Worked problems in nanobody design: a DUF1772-domain protein as the target

The target is a DUF1772-domain-containing protein from Dacrymycetaceae.
Target sequence: MSSNDTFNKLITVLAVSGSAYLAGFTSSITFLTVPILPLSGPRLATRQWAGVYDRGSRLGPPMGLVFLSLFAYAAWANGVLERSPKGVTLAVAGLCAAANMPWILMAMLPTNSELLALAAEPEPKEGGRVGEKDEKRKREEVDRLISKWGWLNAVRSVGLTLGALIGGAAAVELL
Starting nanobody, numbered sequentially along the chain: DVQLVESGGGLVQPGGSLRLSCAASESPLFGYTVAWYRQGPGEQRELVAVIAGWGLPAYADSVKGRFTISRDNAKNMVYLLMSNLRPEDTAVYYCNRLFSDPWGQGTQVTVSS

Computed backbone of the complex, before any changes:
């Protein structure tokens, strides 16, 4: 029965490959993008962060739902309900990849909200002036939040990486 | 990217409520970060609230607990529900997509006895 078996294998490949891709995507933000943001002034740094966040928030949830669905299907098709080892391992992989979502909701949302508000502050009008104390405070807060966000974002990639490794091992039947 | 239209302002007594609406005529708000701002007489424009494309909100300290920003993607609308209004909330209120230049005409909110 090659066409159903082939379809199930293709879905498994997509789930694993997607988790690995998203892990790499998430990691690159922490290790490539985040460290260069503080090189600019605090206003530009937060606006650049918000640009990354805005694009990521449009892509991340749909992609996450797709990959979670693919892992769920792959687990079902490989006998998770019959407690087959391959099906169970694929389900564990999906849970590891999905851990990204509760991490965002529980740990990252407060920091995301603070940075979003800073990024959304309007430009001072011509002739308007921000006091030296207020500017220093804003710079310190922005640097702290961007650094914190970078570490919180690094934690996201761990679950996605484990999902890819465990799912890949199951797909080639190493486990 | 087209000018956004604010509506829903008016005169209200202290402690009252209003819901402001933000609509785009020719482009979707869906998936974009949208913010509400206000400008009182002789003051600079200040952030009131912002909502990310998938719904994460943030608020200025002066309105936390009293205002709620929300979005209705099916209607292509963003809302600002203002509760427990105070005279200092009197201002022209504007909405704008983050990183967008054009400002609308705004909607006047007046909180007075």
């Amino acid at each position: 029965m090659s066409s159903n078996d082939t379809f199930n294998k293709l879905i498994t490949v997509l789930a694993v490959s997607g988790s690995a891709y998203l892990a790499g995507f998430t990691s690159s933000i922490t290790f490539l993008t985040v460290p260069i943001l503080p090189l600019s002034g605090p206003r530009l740094a937060t606006r650049q962060w918000a640009g990354v966040y805005d694009r990521g928030s449009r892509l991340g949830p749909p992609m996450g739902l797709v990959f979670l669905s693919l892992f769920a299907y792959a687990a079902w098709a490989n006998g998770v309900l019959e407690r087959s080892p391959k099906g169970v391992t694929l389900a564990v992989a999906g849970l590891c990849a999905a851990a990204n979502m509760p991490w965002i909701l529980m740990a990252m949302l407060p920091t995301n909200s603070e940075l979003l508000a800073l990024a959304a502050e309007p430009e001072p009008k011509e002739g308007g002036r921000v006091g030296e104390k207020d500017e220093k405070r804003k710079r310190e807060e922005v640097d702290r939040l961007i650094s914190k966000w970078g570490w919180l974002n690094a934690v996201r990639s761990v679950g996605l990486t484990l999902g890819a490794l465990i799912g890949g091992a199951a797909a080639v039947e190493l486990l | 990217d087209v000018q956004l239209v604010e509506s829903g302002g008016g005169l209200v007594q202290p402690g009252g409520s209003l819901r402001l609406s933000c609509a785009a005529s020719e482009s979707p708000l869906f998936g974009y970060t949208v913010a509400w701002y206000r400008q009182g007489p002789g003051e600079q424009r200040e952030l009131v609230a912002v909502i990310a494309g998938w719904g994460l909100p943030a608020y200025a300290d002066s309105v936390k607990g009293r205002f709620t920003i929300s979005r209705d993607n099916a209607k292509n609308m963003v809302y600002l529900l203002m509760s427990n209004l105070r005279p200092e909330d009197t201002a022209v209120y504007y909405c704008n997509r983050l990183f967008s230049d054009p400002w609308g005409q705004g909607t006047q909110v007046t909180v007075s006895s």
Every structure and every effect on binding described here is computed, a reasonable guess from a structure prediction model and not a laboratory measurement.

Problem: The binder's A52 sits in CDR2. What happens to predicted binding with the substitution A52->M, which swaps a very small side chain for a long, flexible one?
Solution: This mutant is predicted to bind worse, so the starting design remains the current lead. A52 touches the target's Y53. M52 keeps that contact and adds the target's D54 and L116, so the loss comes despite a wider reach. A likely reason is size: the longer side chain may crowd a place that suits a small one.

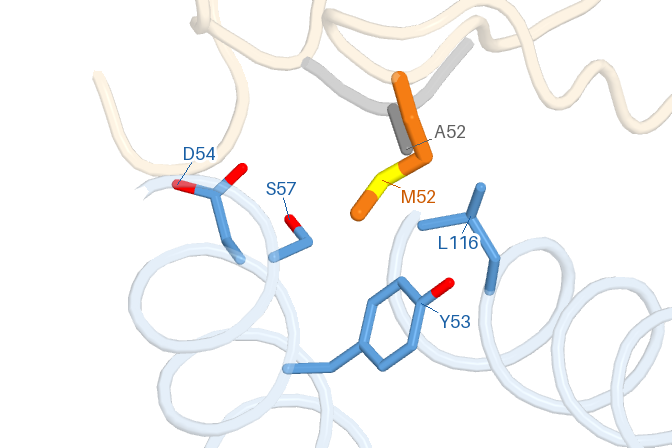
Close-up of A52->M, with the old side chain in gray, the new one in orange and the target's Y53, D54, S57 and L116 in blue. Only one of the repeated predictions is pictured each time, with dashes for its possible hydrogen bonds; the text counts only contacts that most of the models share.

Problem: L56, also in CDR2, is a sizeable greasy residue. How does the nanobody fare with L56->A?
Solution: The substitution is predicted to be neutral, and the current lead stays as it was. L56 rests against the target's Y53, L109 and N112, while A56 keeps only L109. Elsewhere, the binder's Y32 gains a contact with the target's R58, and its A58 loses one with A117. Perhaps the leucine's extra bulk contributes little in this setting.

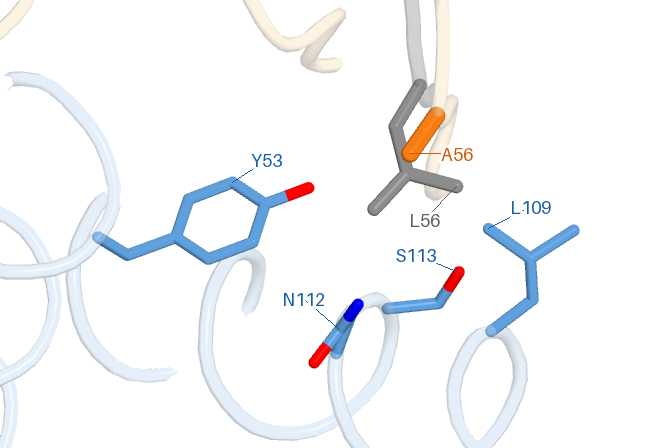
Close-up of L56->A beside the target's Y53, L109, N112 and S113.

Problem: T33 lies in CDR1, close to an acidic residue of the target, D54. What does a long, positively charged side chain do here, in T33->R?
Solution: It is predicted to be strongly deleterious, and the current lead is kept. T33 hydrogen-bonds to the target's D54 through both its backbone and its side chain. For R33 the model offers no placement that can be trusted, so the contacts cannot explain the result. Opposite charges might have been expected to help; the arginine's size is one possible obstacle.

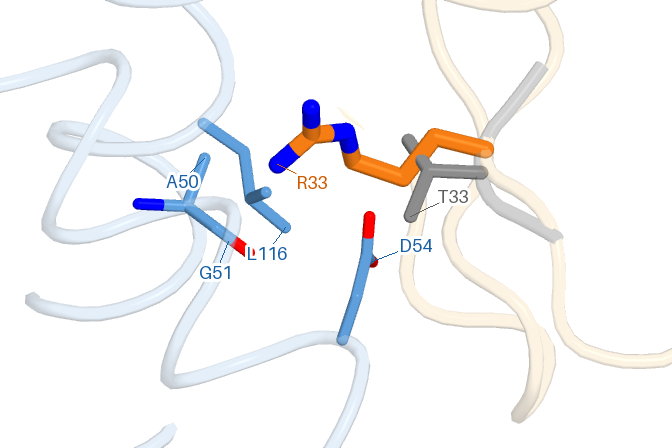
Close-up of T33->R with the target's A50, G51, D54 and L116.

Problem: L98 is in CDR3. What if it becomes a larger, aromatic residue, L98->F?
Solution: Much worse binding is predicted for this mutant, and the current lead does not change. L98 touches the target's A120. F98 touches more of the target, namely A50, L116, A119 and A120, but other contacts disappear: the backbone hydrogen bond from the binder's G31 to the target's R58, and the contact of the binder's F99 with A50. The bulkier ring probably fits only by disturbing its neighbors.

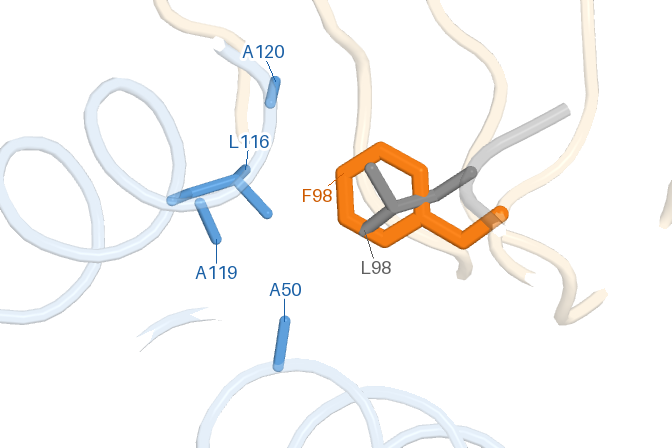
Close-up of L98->F among the target's A50, L116, A119 and A120.

Problem: Back at T33 in CDR1, what does T33->Y do, given that tyrosine is large but, like threonine, carries a hydroxyl?
Solution: The substitution is predicted to be deleterious, though less severely than arginine at the same position, and the current lead stands. Y33 loses the backbone hydrogen bond to the target's D54, but its side chain bonds to the backbone of D54 and touches Y53, D54 and L116. Polarity is kept and contacts are added, so size again looks like the likelier problem.

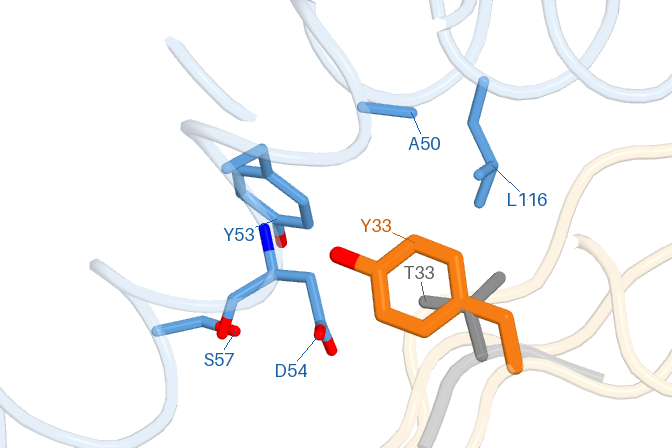
Close-up of T33->Y near the target's A50, Y53, D54, S57 and L116.

Problem: A58 closes the run of CDR2 residues that face the target. What is the effect of a modest increase in greasy bulk, A58->V?
Solution: Predicted binding is about the same, and the current lead is retained. V58 touches the target's S113 and A117, just as A58 does. Around it the contacts shuffle. The binder's V50 trades the target's L116 and A120 for A117, W54 lets go of S57, Y32 reaches R58, and the backbone of L56 hydrogen-bonds to S113. These gains and losses may roughly cancel.

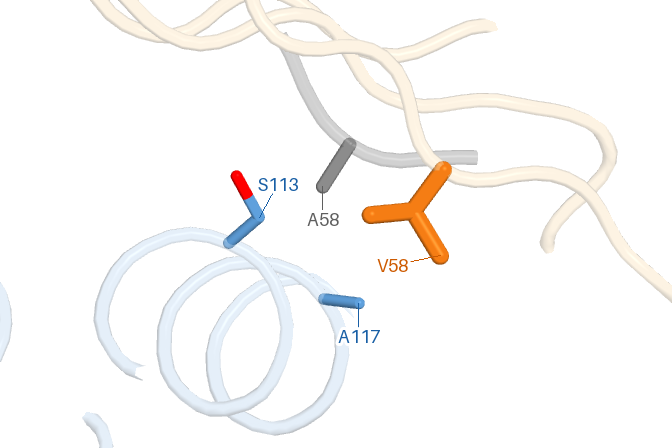
Close-up of A58->V against the target's S113 and A117.

Problem: T33 once more: what if its hydroxyl is replaced by a methyl group, with almost no change in size, in T33->V?
Solution: The model calls this one neutral, so the current lead is unchanged. Both hydrogen bonds to the target's D54 are gone, and V33 instead touches D54 and L116. Since a residue of similar size is tolerated even without those bonds, size seems to matter more here than polarity.

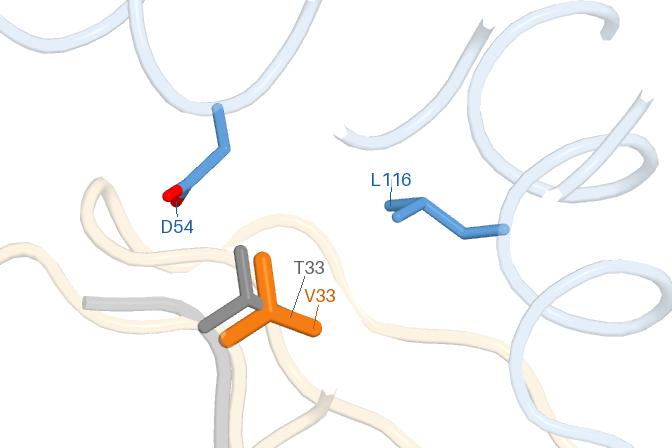
Close-up of T33->V with the target's D54 and L116.

Problem: At position 52 in CDR2, what does removing the side chain altogether do, in A52->G?
Solution: It is predicted to be beneficial, and the mutant carrying G52 becomes the current lead. G52 itself makes only faint contact with the target's Y53 and L116. Nearby, the binder's Y32 now touches R58, V50 touches A117, and the backbone hydrogen bond to S113 passes from P57 to L56. L56 also leaves N112, and A58 leaves A117. Together with the poor showing of methionine, this suggests that less bulk at position 52 suits the target.

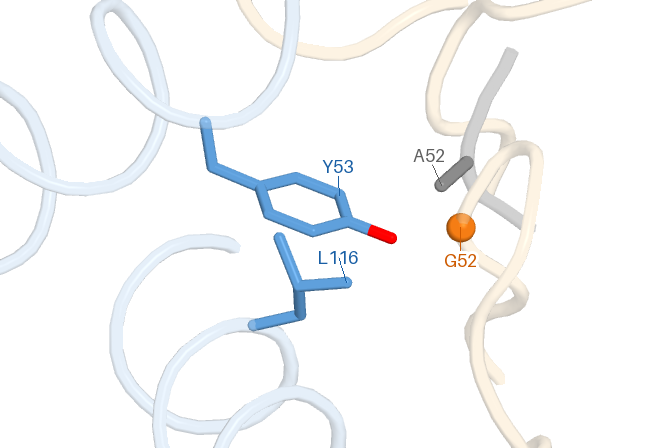
Close-up of A52->G facing the target's Y53 and L116.

Problem: G55 is a CDR2 glycine. With G52 in place, what does a branched, greasy side chain do in G55->I?
Solution: This mutant is predicted to bind much worse, and the lead with G52 is kept. G55 lies only lightly against the target's Y53, L109 and S113, whereas I55 presses on Y53, L109, N112 and L116. More greasy contact does not rescue it. Probably there is little room for a side chain at this point.

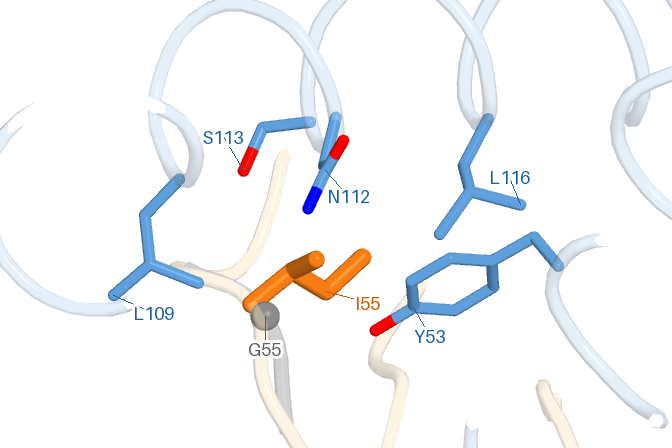
Close-up of G55->I near the target's Y53, L109, N112, S113 and L116.

Problem: Would a slightly smaller branched residue be different at the same place, in G55->V?
Solution: Valine is predicted to be deleterious too, though not as strongly as isoleucine, and the current lead holds. V55 meets the same four target residues, Y53, L109, N112 and L116, while the binder's V50 loses its contact with L116. The milder penalty for the smaller side chain fits the idea of limited space.

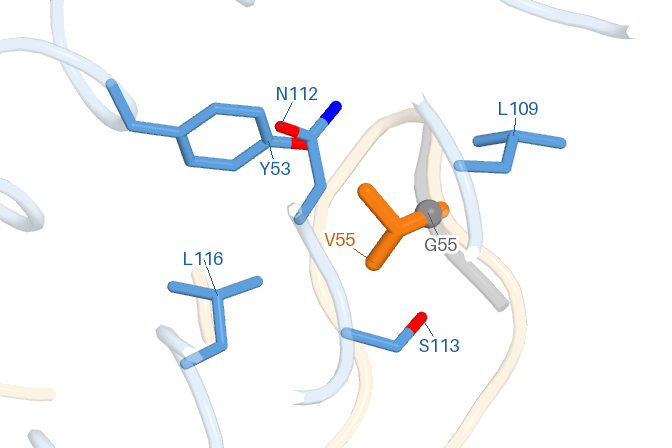
Close-up of G55->V with the target's Y53, L109, N112, S113 and L116.

Problem: L56->A has been tried on the starting design. What does the same substitution do now that position 52 is glycine?
Solution: Here it is predicted to be beneficial, and the current lead now carries both G52 and A56. In the previous lead, L56 touches the target's L109 and P110 and its backbone hydrogen-bonds to S113. A56 keeps that bond and touches N112 and S113 instead. Backbone hydrogen bonds also appear from the binder's T33 to D54 and from its P57 to S113. The smaller side chain may let the loop settle closer, an effect that seems to depend on its surroundings.

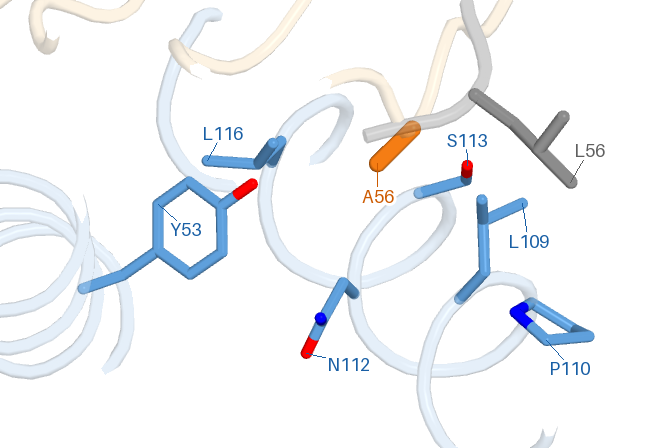
Close-up of L56->A by the target's Y53, L109, P110, N112, S113 and L116.

Problem: F99 in CDR3 is aromatic. Is the ring needed, or will a smaller greasy residue serve, as in F99->L?
Solution: The exchange is predicted to be neutral, and the lead with G52 and A56 stays. F99 covers the target's R47, A50 and G51, while L99 retains only R47. A greasy residue without a ring appears to be enough here, although the contacts alone would suggest some loss.

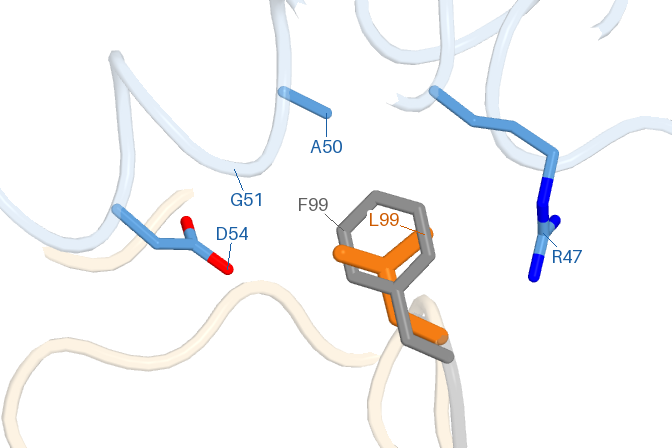
Close-up of F99->L by the target's R47, A50, G51 and D54.

Problem: W54 in CDR2 is the bulkiest side chain in its loop. What if it becomes small and negatively charged, W54->D?
Solution: No real change in binding is predicted, and the current lead keeps its tryptophan. The side chain of W54 hydrogen-bonds to the backbone of the target's S57 and touches S57 and P61. The binder's new D54 turns to other target residues: its side chain hydrogen-bonds to Y53 and N112, its backbone bonds to Y53, and it touches L109. The backbone of the binder's G53 also bonds to Y53, while V50 loses A117 and A56 loses its bond to S113. New polar contacts plausibly make up for the lost aromatic surface.

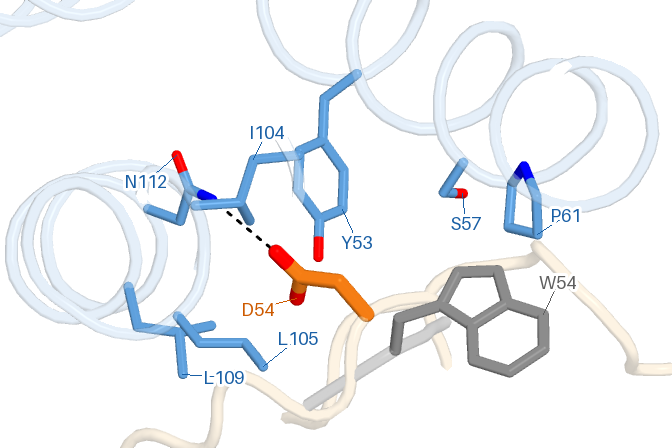
Close-up of W54->D around the target's Y53, S57, P61, I104, L105, L109 and N112.

Problem: G31 in CDR1 meets the target through its backbone. Does adding a methyl group, in G31->A, alter that?
Solution: The result is predicted to be neutral, leaving the current lead in place. The backbone of G31 hydrogen-bonds to the target's R58. With A31 the backbone bond goes to S57 instead, and the residue rests against R58. So small a side chain seems easy to accommodate.

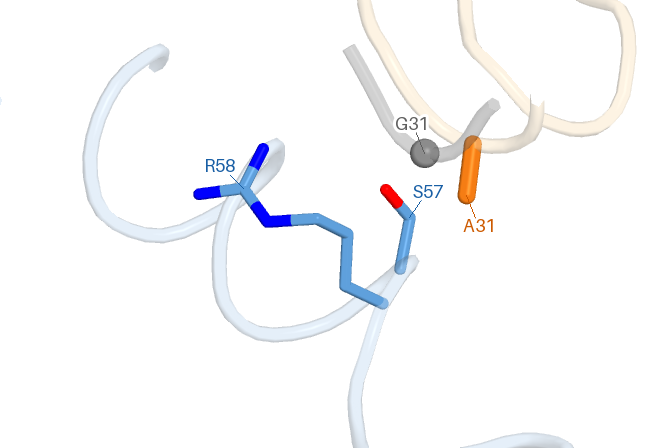
Close-up of G31->A beside the target's S57 and R58.

Problem: The loop around G55 now holds A56 in place of L56. Does G55->V behave differently in this setting?
Solution: It is again predicted to be deleterious, and the current lead is not replaced. G55 only brushes the target's Y53. V55 forms a backbone hydrogen bond to Y53 and touches L109, and the binder's W54 gains I104, but A56 loses its backbone bond to S113. Even with a smaller neighbor, a side chain at position 55 appears to be poorly accommodated.

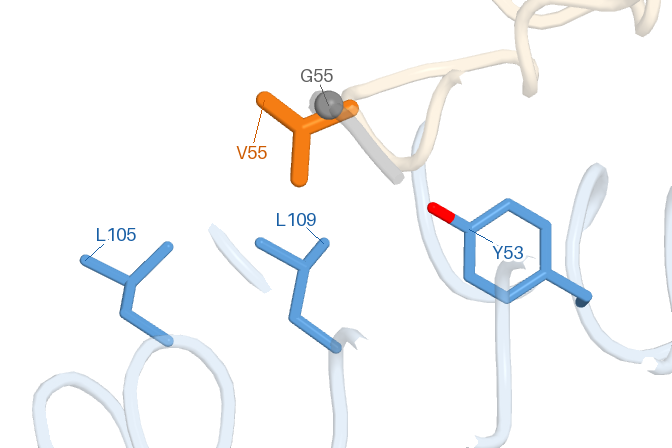
Close-up of G55->V near the target's Y53, L105 and L109.

Problem: V50 sits in CDR2 against a greasy stretch of the target. What does one extra carbon do, in V50->I?
Solution: Surprisingly for so small a change, the mutant is predicted to bind much worse, and the current lead remains. V50 touches the target's L116, A117 and A120; I50 loses A120. Also lost are the backbone hydrogen bonds from the binder's G31 to R58 and from its T33 to D54, along with the contact between A56 and N112. The fit around V50 may be too tight for added bulk.

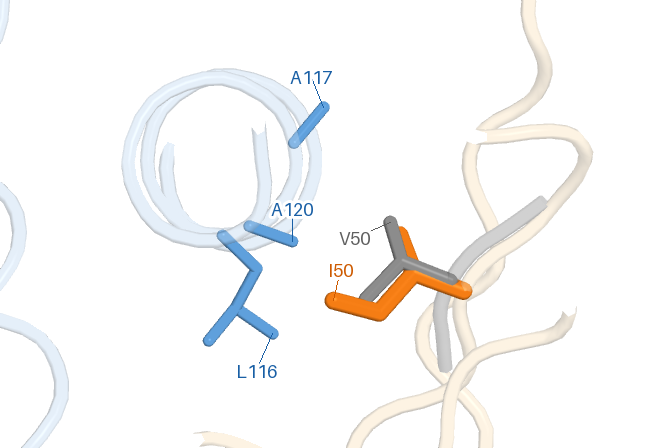
Close-up of V50->I against the target's L116, A117 and A120.

Problem: Y32 in CDR1 lies against a charged target residue, R58. Does its hydroxyl matter, as tested by Y32->F?
Solution: Predicted binding is unchanged, and the current lead is kept. Both Y32 and F32 rest against the target's R58, and no hydrogen bond from the hydroxyl is seen. The aromatic ring, common to both, probably supplies most of what this position offers.

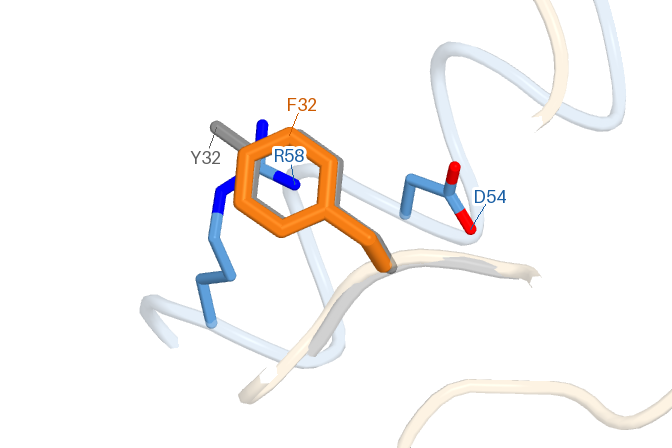
Close-up of Y32->F with the target's D54 and R58.

The best design overall is therefore the nanobody carrying A52->G and L56->A, which is predicted to bind far better than the starting design.
Final nanobody sequence: DVQLVESGGGLVQPGGSLRLSCAASESPLFGYTVAWYRQGPGEQRELVAVIGGWGAPAYADSVKGRFTISRDNAKNMVYLLMSNLRPEDTAVYYCNRLFSDPWGQGTQVTVSS

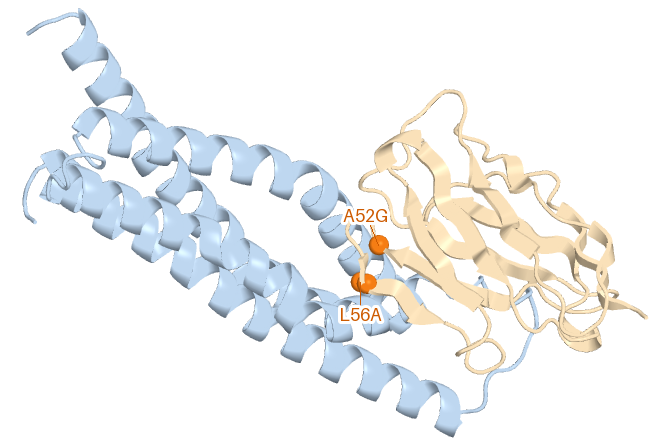
The whole final complex, with the target in pale blue, the binder in pale orange and the side chains that differ from the start shown as orange spheres.

What does this target want from a binder? The predictions favor a slim CDR2. Position 52 does best as glycine, and position 55 should stay glycine, since valine and isoleucine both cost binding there. Alanine at position 56 helps once G52 is present, but makes no difference without it. V50, against the target's L116, A117 and A120, and L98, against A119 and A120, call for greasy side chains of just that size, as the one larger residue tried at each is strongly unfavorable. Position 33, facing the target's D54, accepts threonine or valine but not tyrosine or arginine.

Other positions look more forgiving: glycine or alanine at 31, tyrosine or phenylalanine at 32, tryptophan or aspartate at 54, alanine or valine at 58, and phenylalanine or leucine at 99. The framework residues Y37, Q44 and L47 also touch the target but are untested. Above all, avoid adding bulk merely to gain contacts, because several mutants here touch more of the target and are still predicted to bind worse.